Target, the ubiquitin-like protein of Glarea lozoyensis: MSDNEMSPEEEKPKIDNTILIRLKNQSAQESTFKIKPTTLFEKIINAYAKMHGKKVDTFRFFFDGHRLQATDTPKSLEMADGDLVDVFLEQTGGGC

Starting antibody Fv, numbered sequentially along each chain: VH: EVQLLESGGGLVQPGGSLRLSCAASGFTFSDYNMAWVRQAPGKGLEWVSLLNDEGILKYYADSVKGRFTISRDNSKNTLFLQMNRLRVEDTAVYFCVRGHPDTFTTIDLWGRGTLVTVSS VL: DIQMTQSPSTLSASVGDRVTMTCRASQTFDITVAWYQQKPGKAPKLLIYQNSNLASGIPSRFSGSGSGTEFTLTISSLQPDDVATYYCQQISYDLTFGLGTKVEIK

The two are predicted to dock like this:
């Protein structure tokens, strides 16, 4: 009867619990973020760019076909644990 | 005296678990990305897992996904690797490593390593 | 699956020789690499970062070059202290190491 509410060692987290978000780039490499659903996506963008030694505007992030903004949150995007975000390189103009 | 000191290696049977620890000293630990790199006897270097300075962005090699968990405690200057469902091919020296401050993914400091042997 | 191919796997040369080893990535987008030196029984140490920048304390006879998917490490005048295995590493996205080039003195 209480399958959705309780299991012995699998206490469901409260609404402010963390979720895992998977990031996958075009070479199929994955990483994960563990964040609260209320955290601004800016944190993910900044941490990802910093980890790769790149400027914050180097990458584009997409969820469900839509480009993510720094002001989005997992909650505002209705993301679930384990949801996938695609990461692409920003196109640079003028290079040769 | 900037250093990284690994501990927790040893002999374990296949299917077993080990928890590696890495004590950092001589630098501001919370400013750095950290990682684990392993080297099987007589073989090359293989990255295992990478963790950002805040401990929220994690990377795992395909060979260890779902079995290993990287974590850190910045208040104790310690990096961890929880290794579950160990296999013989996980036998290696495991190095704790620090990311270079300018590139964040380049390794500028290596620990001495701790040996993990998975054998029946 | 990204691979870093190092060649040659073993390089034998005389003291004073100029030696060059290469590292090639299998993917089609540009990467940056680092190079490490590992002597037997020791942890590796950083030689070169971001393709061509010499790490602190590394002799100037070491240099790195290349861009895109192909990179080289050069020792302008091989010394006995340079006997080691050299690894390249992709540092852009997945941190893959090459299999190494072992350098020996004849």
């Amino acid at each position: 009867m209480s399958d959705n509410e309780m299991s012995p060692e699998e206490e469901k987290p409260k609404i402010d619990n963390t979720i895992l978000i998977r990031l996958k780039n075009q070479s199929a490499q994955e990483s994960t973020f563990k964040i609260k659903p209320t955290t601004l996506f800016e944190k993910i963008i900044n941490a990802y760019a910093k980890m790769h030694g790149k400027k914050v505007d180097t990458f584009r992030f997409f969820f469900d076909g839509h480009r993510l903004q720094a002001t989005d949150t997992p909650k505002s995007l209705e993301m679930a644990d384990g949801d996938l975000v695609d990461v692409f390189l920003e196109q640079t103009g003028g290079g040769c | 005296e900037v250093q990284l000191l690994e501990s927790g290696g040893g002999l374990v049977q296949p299917g077993g678990s080990l928890r590696l620890s890495c004590a950092a000293s001589g630098f501001t630990f919370s400013d750095y990305n950290m990682a684990w790199v392993r080297q099987a006897p007589g073989k090359g270097l293989e990255w295992v897992s990478l963790l950002n300075d805040e401990g929220i962005l994690k990377y795992y090699a395909d060979s260890v996904k779902g079995r290993f968990t990287i974590s850190r405690d910045n208040s104790k200057n310690t990096l961890f690797l929880q290794m579950n469902r160990l296999r013989v091919e996980d036998t290696a020296v495991y190095f704790c490593v620090r990311g270079h401050p300018d590139t964040f993914t380049t390794i500028d400091l290596w620990g001495r390593g701790t040996l993990v042997t998975v054998s029946s | 699956d990204i691979q870093m191919t190092q060649s040659p796997s073993t390089l034998s040369a005389s003291v004073g020789d100029r030696v060059t080893m290469t590292c090639r990535a299998s993917q089609t987008f540009d990467i940056t690499v680092a190079w490490y030196q590992q002597k037997p029984g020791k942890a590796p140490k950083l030689l070169i970062y971001q393709n061509s920048n010499l790490a602190s304390g590394i002799p100037s006879r070491f240099s790195g070059s290349g861009s895109g998917t192909e990179f080289t490490l050069t020792i302008s005048s091989l010394q006995p202290d340079d006997v080691a295995t050299y690894y390249c590493q992709q540092i852009s996205y997945d941190l893959t190491f090459g299999l190494g080039t072992k350098v020996e003195i004849k």

Nothing was measured at the bench; all structures and effects on binding are computed predictions.

## Mutant 1

Against the target, the heavy-chain N33S variant was predicted to perform worse than the starting design, which remained the running best. In CDR-H1, N33 had rested against target M51. Serine may have been too short to reach it, but the mutant could not be placed reliably on the target.

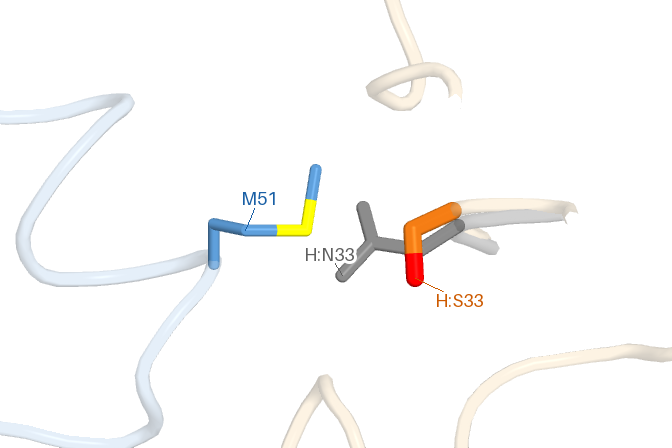
Heavy-chain N33S near target M51, with the old side chain in gray, the new one in orange and the target in blue. Throughout, dashed lines are the polar contacts of just the one model drawn; some don't hold up in repeat predictions, and the text doesn't count them.

## Mutant 2

Our model estimated that heavy-chain I56S/L57W with light-chain Y93S diminished binding. In CDR-H2, I56 had lain against target F33 and K43, and L57 against target F33, Y48 and M51. In CDR-L3, Y93 had met target H52 and F59. No trustworthy complex emerged, so lost nonpolar surface from the serines and crowding from the tryptophan were only possible explanations.

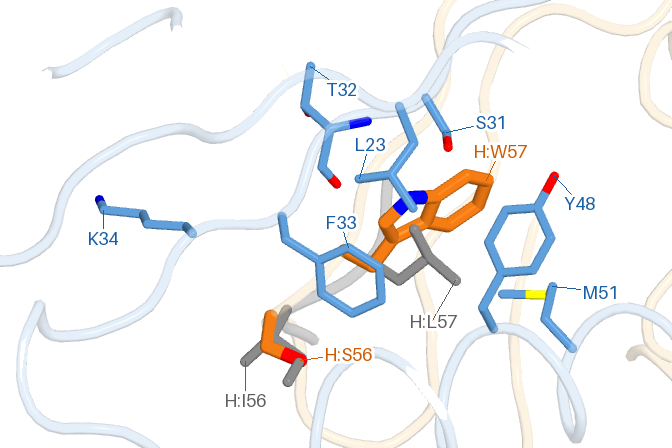
Heavy-chain I56S/L57W, overlaid on the earlier pose, with target F33, K34, Y48 and M51.

## Mutant 3

Introducing heavy-chain K58F was predicted to raise binding greatly, and the mutant became the running best. This CDR-H2 position kept its backbone hydrogen bond with target T32, and the new ring settled against target K34, although heavy-chain Y59 lost contact with target S31. The substitution probably helped by removing a positive charge near the target lysine and covering its hydrocarbon stem.

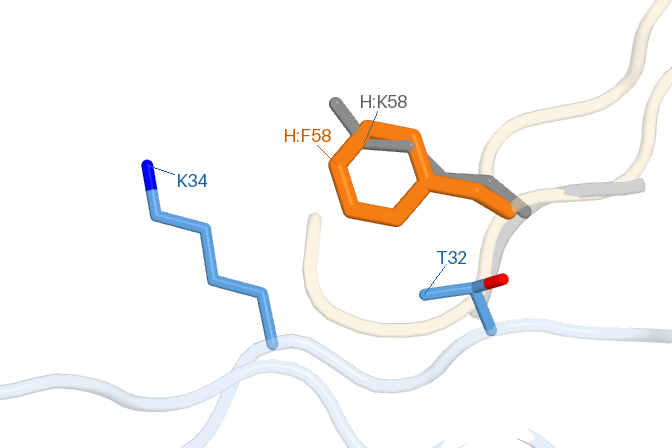
Heavy-chain K58F beside target T32 and K34.

## Mutant 4

Heavy-chain L57I with light-chain Y93F/L95K looked like a large step backward in the prediction. Heavy-chain I57 retained target F33 and M51 and added A47, but neighboring I56 came away from target F33 and I35. Light-chain F93 lost the tyrosine's contact with target K54. Light-chain L95 had grazed target Q29, whereas K95 brought a charge to the edge of target M51 and H52. Any of these could have contributed.

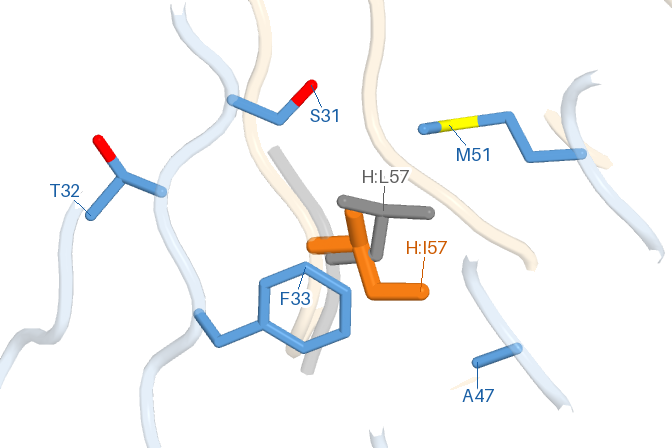
Heavy-chain L57I with target F33, A47 and M51.

## Mutant 5

The variant carrying heavy-chain E54K/T105D and light-chain I91E performed far worse than the running best in the model. Heavy-chain E54 had formed a salt bridge with target K43, which a lysine would be expected to repel. Heavy-chain T105 had touched target M51, and light-chain I91 had skimmed target H52, so acids there may have been costly to bury. The mutant's placement was too uncertain to check these ideas.

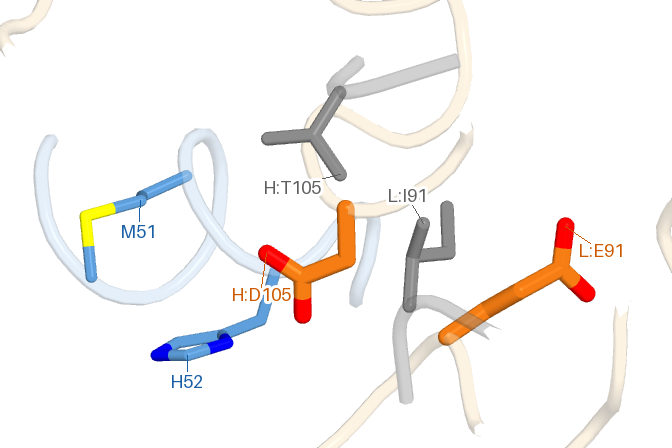
Heavy-chain T105D and light-chain I91E near target M51 and H52.

## Mutant 6

Our model estimated that heavy-chain F104Y/T105S with light-chain T32L boosted binding, and all were carried forward. In CDR-H3, F104 had leaned on target K50 and G53. Y104 lay against target K50 and M51 and hydrogen-bonded to K50, including backbone to backbone. Heavy-chain S105 exchanged packing on target M51 for a hydrogen bond to its backbone, and light-chain L32 reached target G53, where threonine had no stable partner. Heavy-chain D53 lost its salt bridge with target K50, but a closer fit around the end of the target helix apparently outweighed that.

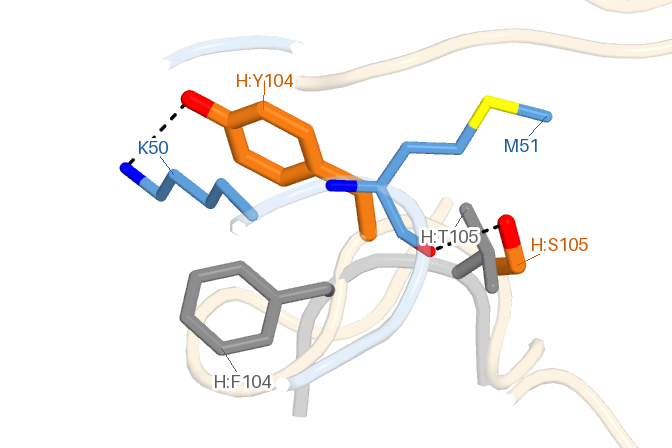
Heavy-chain F104Y/T105S with target K50 and M51, the old binder overlaid on the new pose.

## Mutant 7

Introducing heavy-chain N33A with light-chain I91T/S92G was predicted to raise binding, giving a new running best. Neither residue at heavy-chain 33 now held a lasting contact. Light-chain T91 kept a backbone hydrogen bond to target H52 without isoleucine's packing, while G92 gave up serine's bond to that histidine. Elsewhere, heavy-chain Y59, P101 and T103 gained target M51, K50 and H52, respectively, though heavy-chain Y104 lost a hydrogen bond to target K50. The smaller residues may have let the loops resettle, with no single substitution isolated.

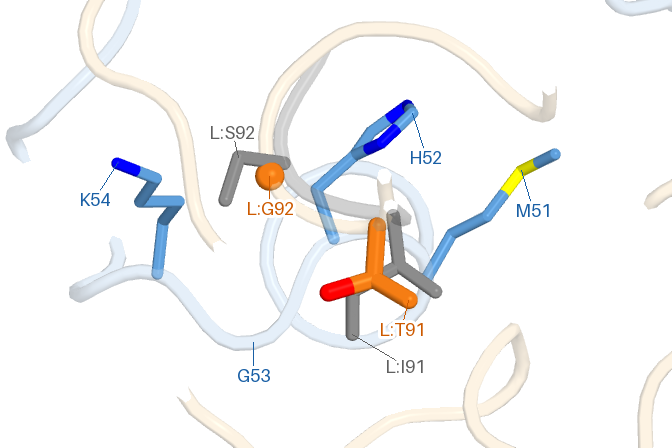
Light-chain I91T/S92G with target M51, H52, G53 and K54.

## Mutant 8

As modelled, heavy-chain Y104K with light-chain F29L/D94N looked like a step backward. Heavy-chain K104 lost the ring's contact with target A47 and placed a like charge beside target K50. Light-chain L29 no longer held target Q26 and L89, and light-chain N94 lacked the aspartate's hydrogen bonds to target N25 and S27. Repulsion and a looser light chain were both plausible causes.

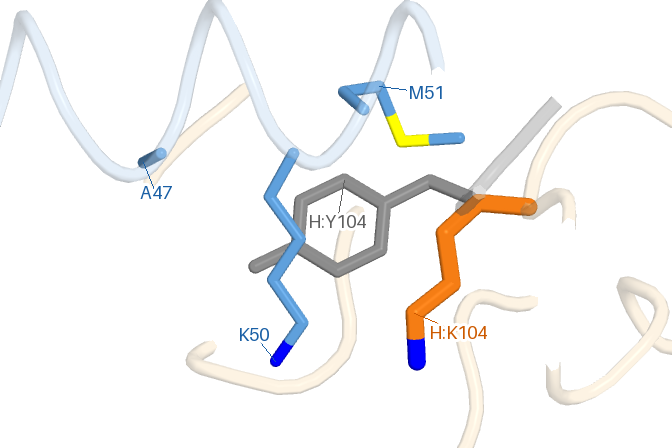
Heavy-chain Y104K beside target A47, K50 and M51.

## Mutant 9

Against the target, the heavy-chain F58W variant was predicted to perform far worse than the running best. Tryptophan preserved the backbone bond with target T32 and the contact with K34, and also pressed against target S7, P8, T32 and F33. Heavy-chain I56 lost target I35, and light-chain Y93 lost target S27. The larger ring may have disturbed the fit, but the contacts did not explain so large a drop.

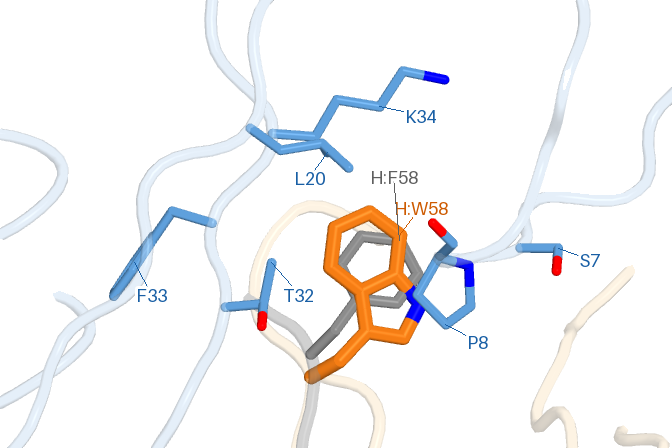
Heavy-chain F58W with target S7, P8, T32, F33 and K34.

## Mutant 10

Our model estimated that heavy-chain E54R/F58I with light-chain G92D sharply diminished binding. The substitutions reversed the charge facing target K43, removed the ring from target K34, and put an acid where glycine had just brushed target H52, K54 and F59. There was no dependable structure to inspect, though charge reversal at heavy-chain 54 was a suspect shared with mutant 5.

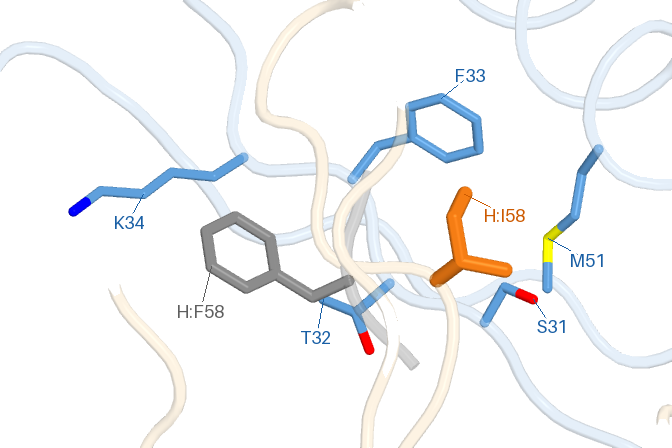
Heavy-chain F58I, overlaid on the earlier pose, near target T32, F33 and K34.

## Mutant 11

Introducing heavy-chain T103V/S105V with light-chain Y93T was predicted to leave binding about the same, and the running best stood. Heavy-chain V103 met target H52 and G53 as threonine had, and V105 kept the backbone pairing with target M51 while trading the hydroxyl's bond for packing. Light-chain T93 lost target Q26 and S27 but retained L89 and the backbone bond to N25. The preserved backbone bonds may explain the tolerance, or opposing effects may have cancelled.

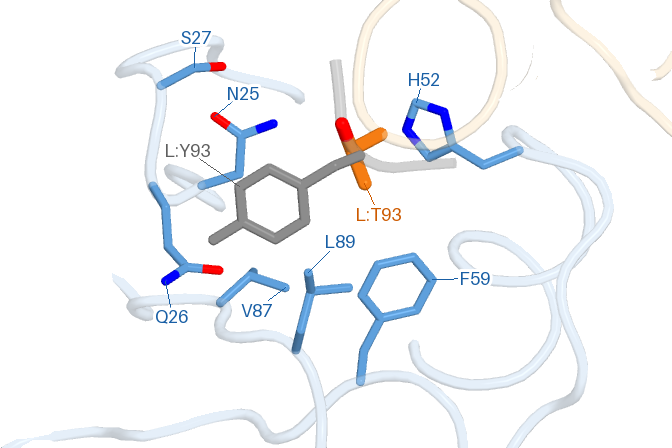
Light-chain Y93T with target N25, Q26, S27 and L89.

## Mutant 12

The light-chain L32N/T91L/Y93R mutant looked like a setback in the calculation. N32 only skimmed target K54, where leucine had packed, and L91 lost the backbone bond to target H52. R93 hydrogen-bonded to target N25, S27 and H52 but lacked the tyrosine's packing. Heavy-chain S105 also lost its backbone pairing with target M51, suggesting that the disturbance spread to CDR-H3.

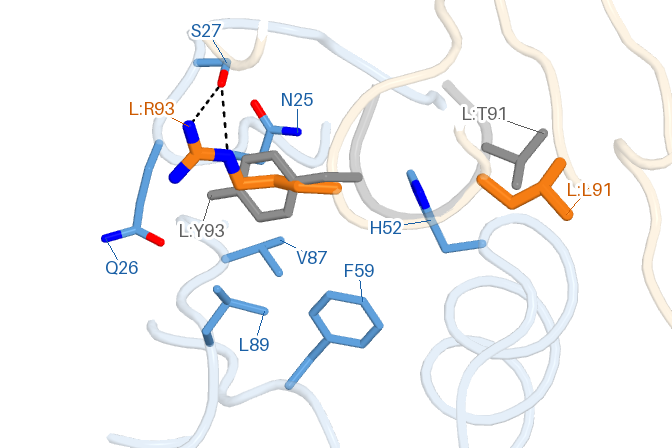
Light-chain T91L/Y93R with target N25, S27, H52 and L89.

## Mutant 13

The variant with heavy-chain I56L/F58N and light-chain G92V was computed to perform far worse than the running best. Heavy-chain L56 kept target F33 but lost I35 and K43. Heavy-chain N58 added a hydrogen bond to target T32 but no longer lay on K34. Light-chain V92 engaged target H52 and K54 more closely than glycine had, while CDR-H3 contacts rearranged. The new polar bonds seemed a poor exchange for the lost packing.

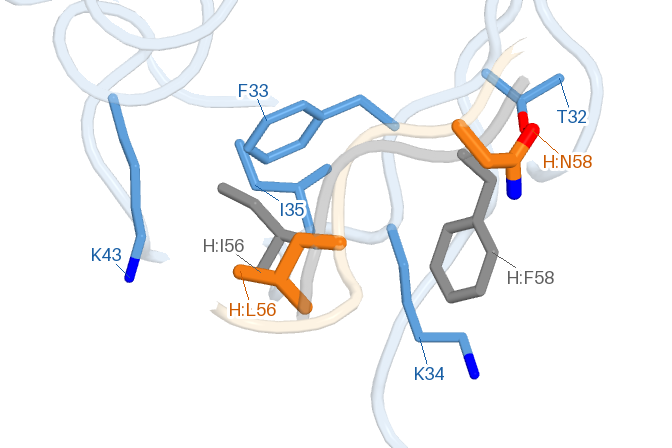
Heavy-chain I56L/F58N with target T32, F33, K34, I35 and K43.

## Mutant 14

Our model estimated that heavy-chain Y59W with light-chain F29L/L32F weakened binding. Heavy-chain W59 held target M51 but lost Q29. Light-chain L29 left target Q26 and scarcely reached L89, while light-chain F32 added target G53 to K54. As in mutant 8, losing the ring at light-chain 29 may have mattered, though it was not changed alone.

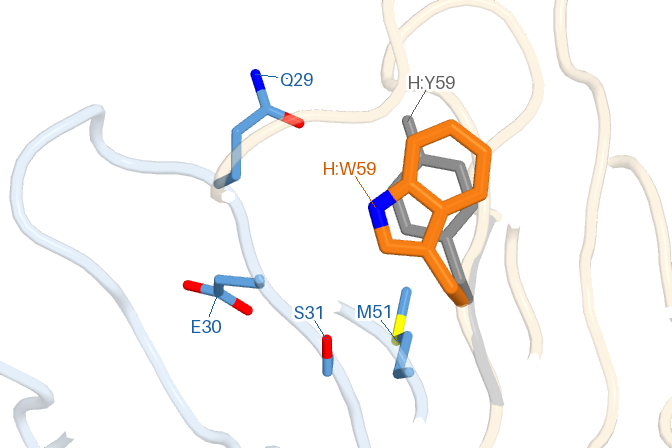
Heavy-chain Y59W near target Q29, E30, S31 and M51.

## Mutant 15

Introducing heavy-chain P101N was predicted to leave binding essentially intact, and the substitution was not kept. Proline and asparagine made the same backbone hydrogen bond from CDR-H3 to target K50. A contact made through the main chain plausibly depended little on the side chain.

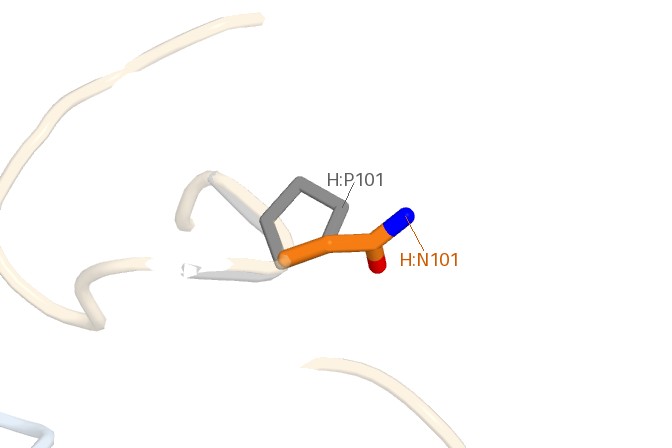
Heavy-chain P101N, with no target residue near enough to draw.

## Mutant 16

Honestly, the heavy-chain L57I mutant looked like a major step backward in predicted binding. Leucine had fitted against target F33, A47 and M51, whereas isoleucine missed M51. Heavy-chain I56 lost target F33 and I35, as in mutant 4, and heavy-chain Y59 lost target M51. Branching closer to the backbone probably shifted this stretch of CDR-H2, a cost that new contacts from heavy-chain F58 to target L20 and T32 did not repay.

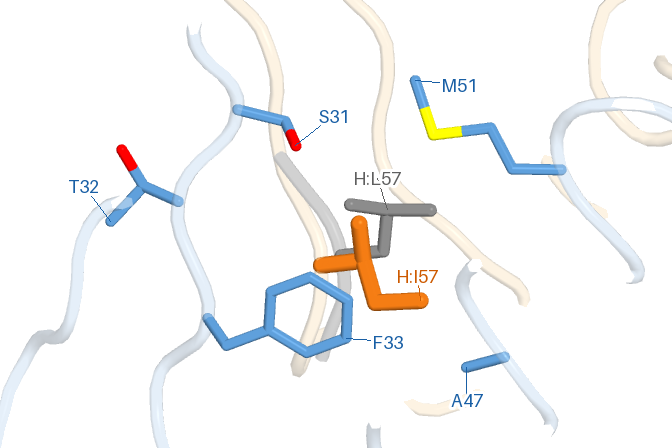
Heavy-chain L57I among target T32, F33, A47 and M51.

## Mutant 17

Against the target, the heavy-chain I56S variant fared worse than the running best in the model. Serine kept the backbone bond with target K34 and still touched F33, but lost target I35 and K43. This suggested that isoleucine's nonpolar bulk contributed beyond the backbone pairing.

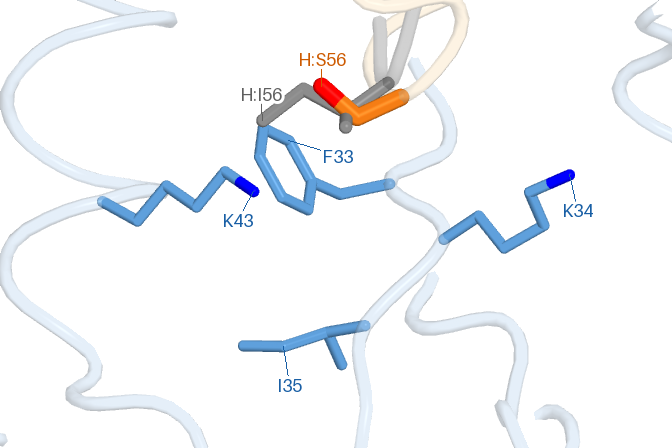
Heavy-chain I56S with target F33, K34, I35 and K43.

## Mutant 18

Our model estimated that heavy-chain F58L with light-chain Y93K/D94L greatly diminished binding. Heavy-chain L58 stayed bonded to target T32 but lost K34. Light-chain K93 retained only target S27, giving up N25, Q26 and L89. Light-chain L94 still met target Q29 but could not replace the aspartate's hydrogen bonds to target N25 and S27. Both CDR-H2 and CDR-L3 appeared to have loosened.

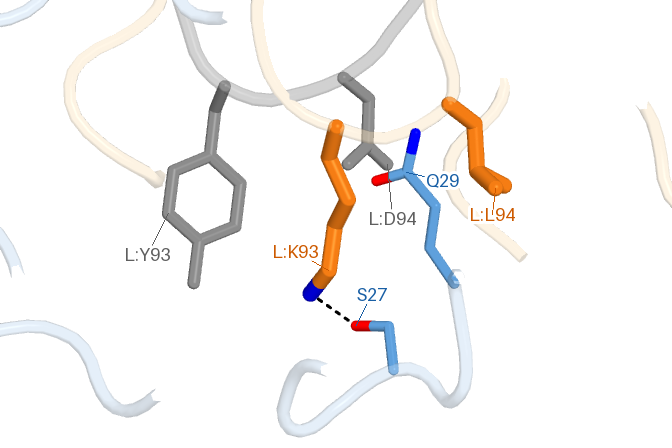
Light-chain Y93K/D94L with target S27 and Q29, the old binder overlaid on the new pose.

## The overall best

Mutant 7 was the best design, carrying heavy-chain N33A/K58F/F104Y/T105S and light-chain T32L/I91T/S92G. It was predicted to bind far better than the start, and its interface was modelled with confidence.

Final sequence: VH: EVQLLESGGGLVQPGGSLRLSCAASGFTFSDYAMAWVRQAPGKGLEWVSLLNDEGILFYYADSVKGRFTISRDNSKNTLFLQMNRLRVEDTAVYFCVRGHPDTYSTIDLWGRGTLVTVSS VL: DIQMTQSPSTLSASVGDRVTMTCRASQTFDILVAWYQQKPGKAPKLLIYQNSNLASGIPSRFSGSGSGTEFTLTISSLQPDDVATYYCQQTGYDLTFGLGTKVEIK

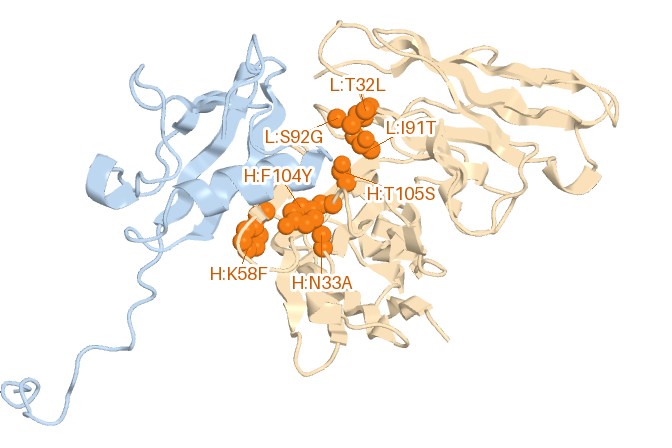
The whole final complex, with the target in pale blue, the binder in pale orange and side chains that differ from the start as orange spheres.

## What the target wants

The predictions favored a CDR-H2 that paired its backbone with target T32 and K34 and presented precisely shaped nonpolar side chains. Single substitutions supported heavy-chain isoleucine over serine at 56, leucine over isoleucine at 57, and phenylalanine over lysine or tryptophan at 58.

Evidence elsewhere came mostly from combined substitutions. It favored an acid at heavy-chain 54 facing target K43, and tyrosine at heavy-chain 104 with a small neutral residue at 105 around target K50 and M51. On the light chain, it favored small residues at 91 and 92 near target H52, phenylalanine at 29 against target L89, and aspartate at 94 bonding to target N25 and S27. Heavy-chain 101 tolerated asparagine.

The predictions argued against positive charges facing target K34, K43 or K50, against charged residues beside target M51, and against altering the size or branching of heavy-chain 56 to 58, even when the swap looked conservative or added contacts.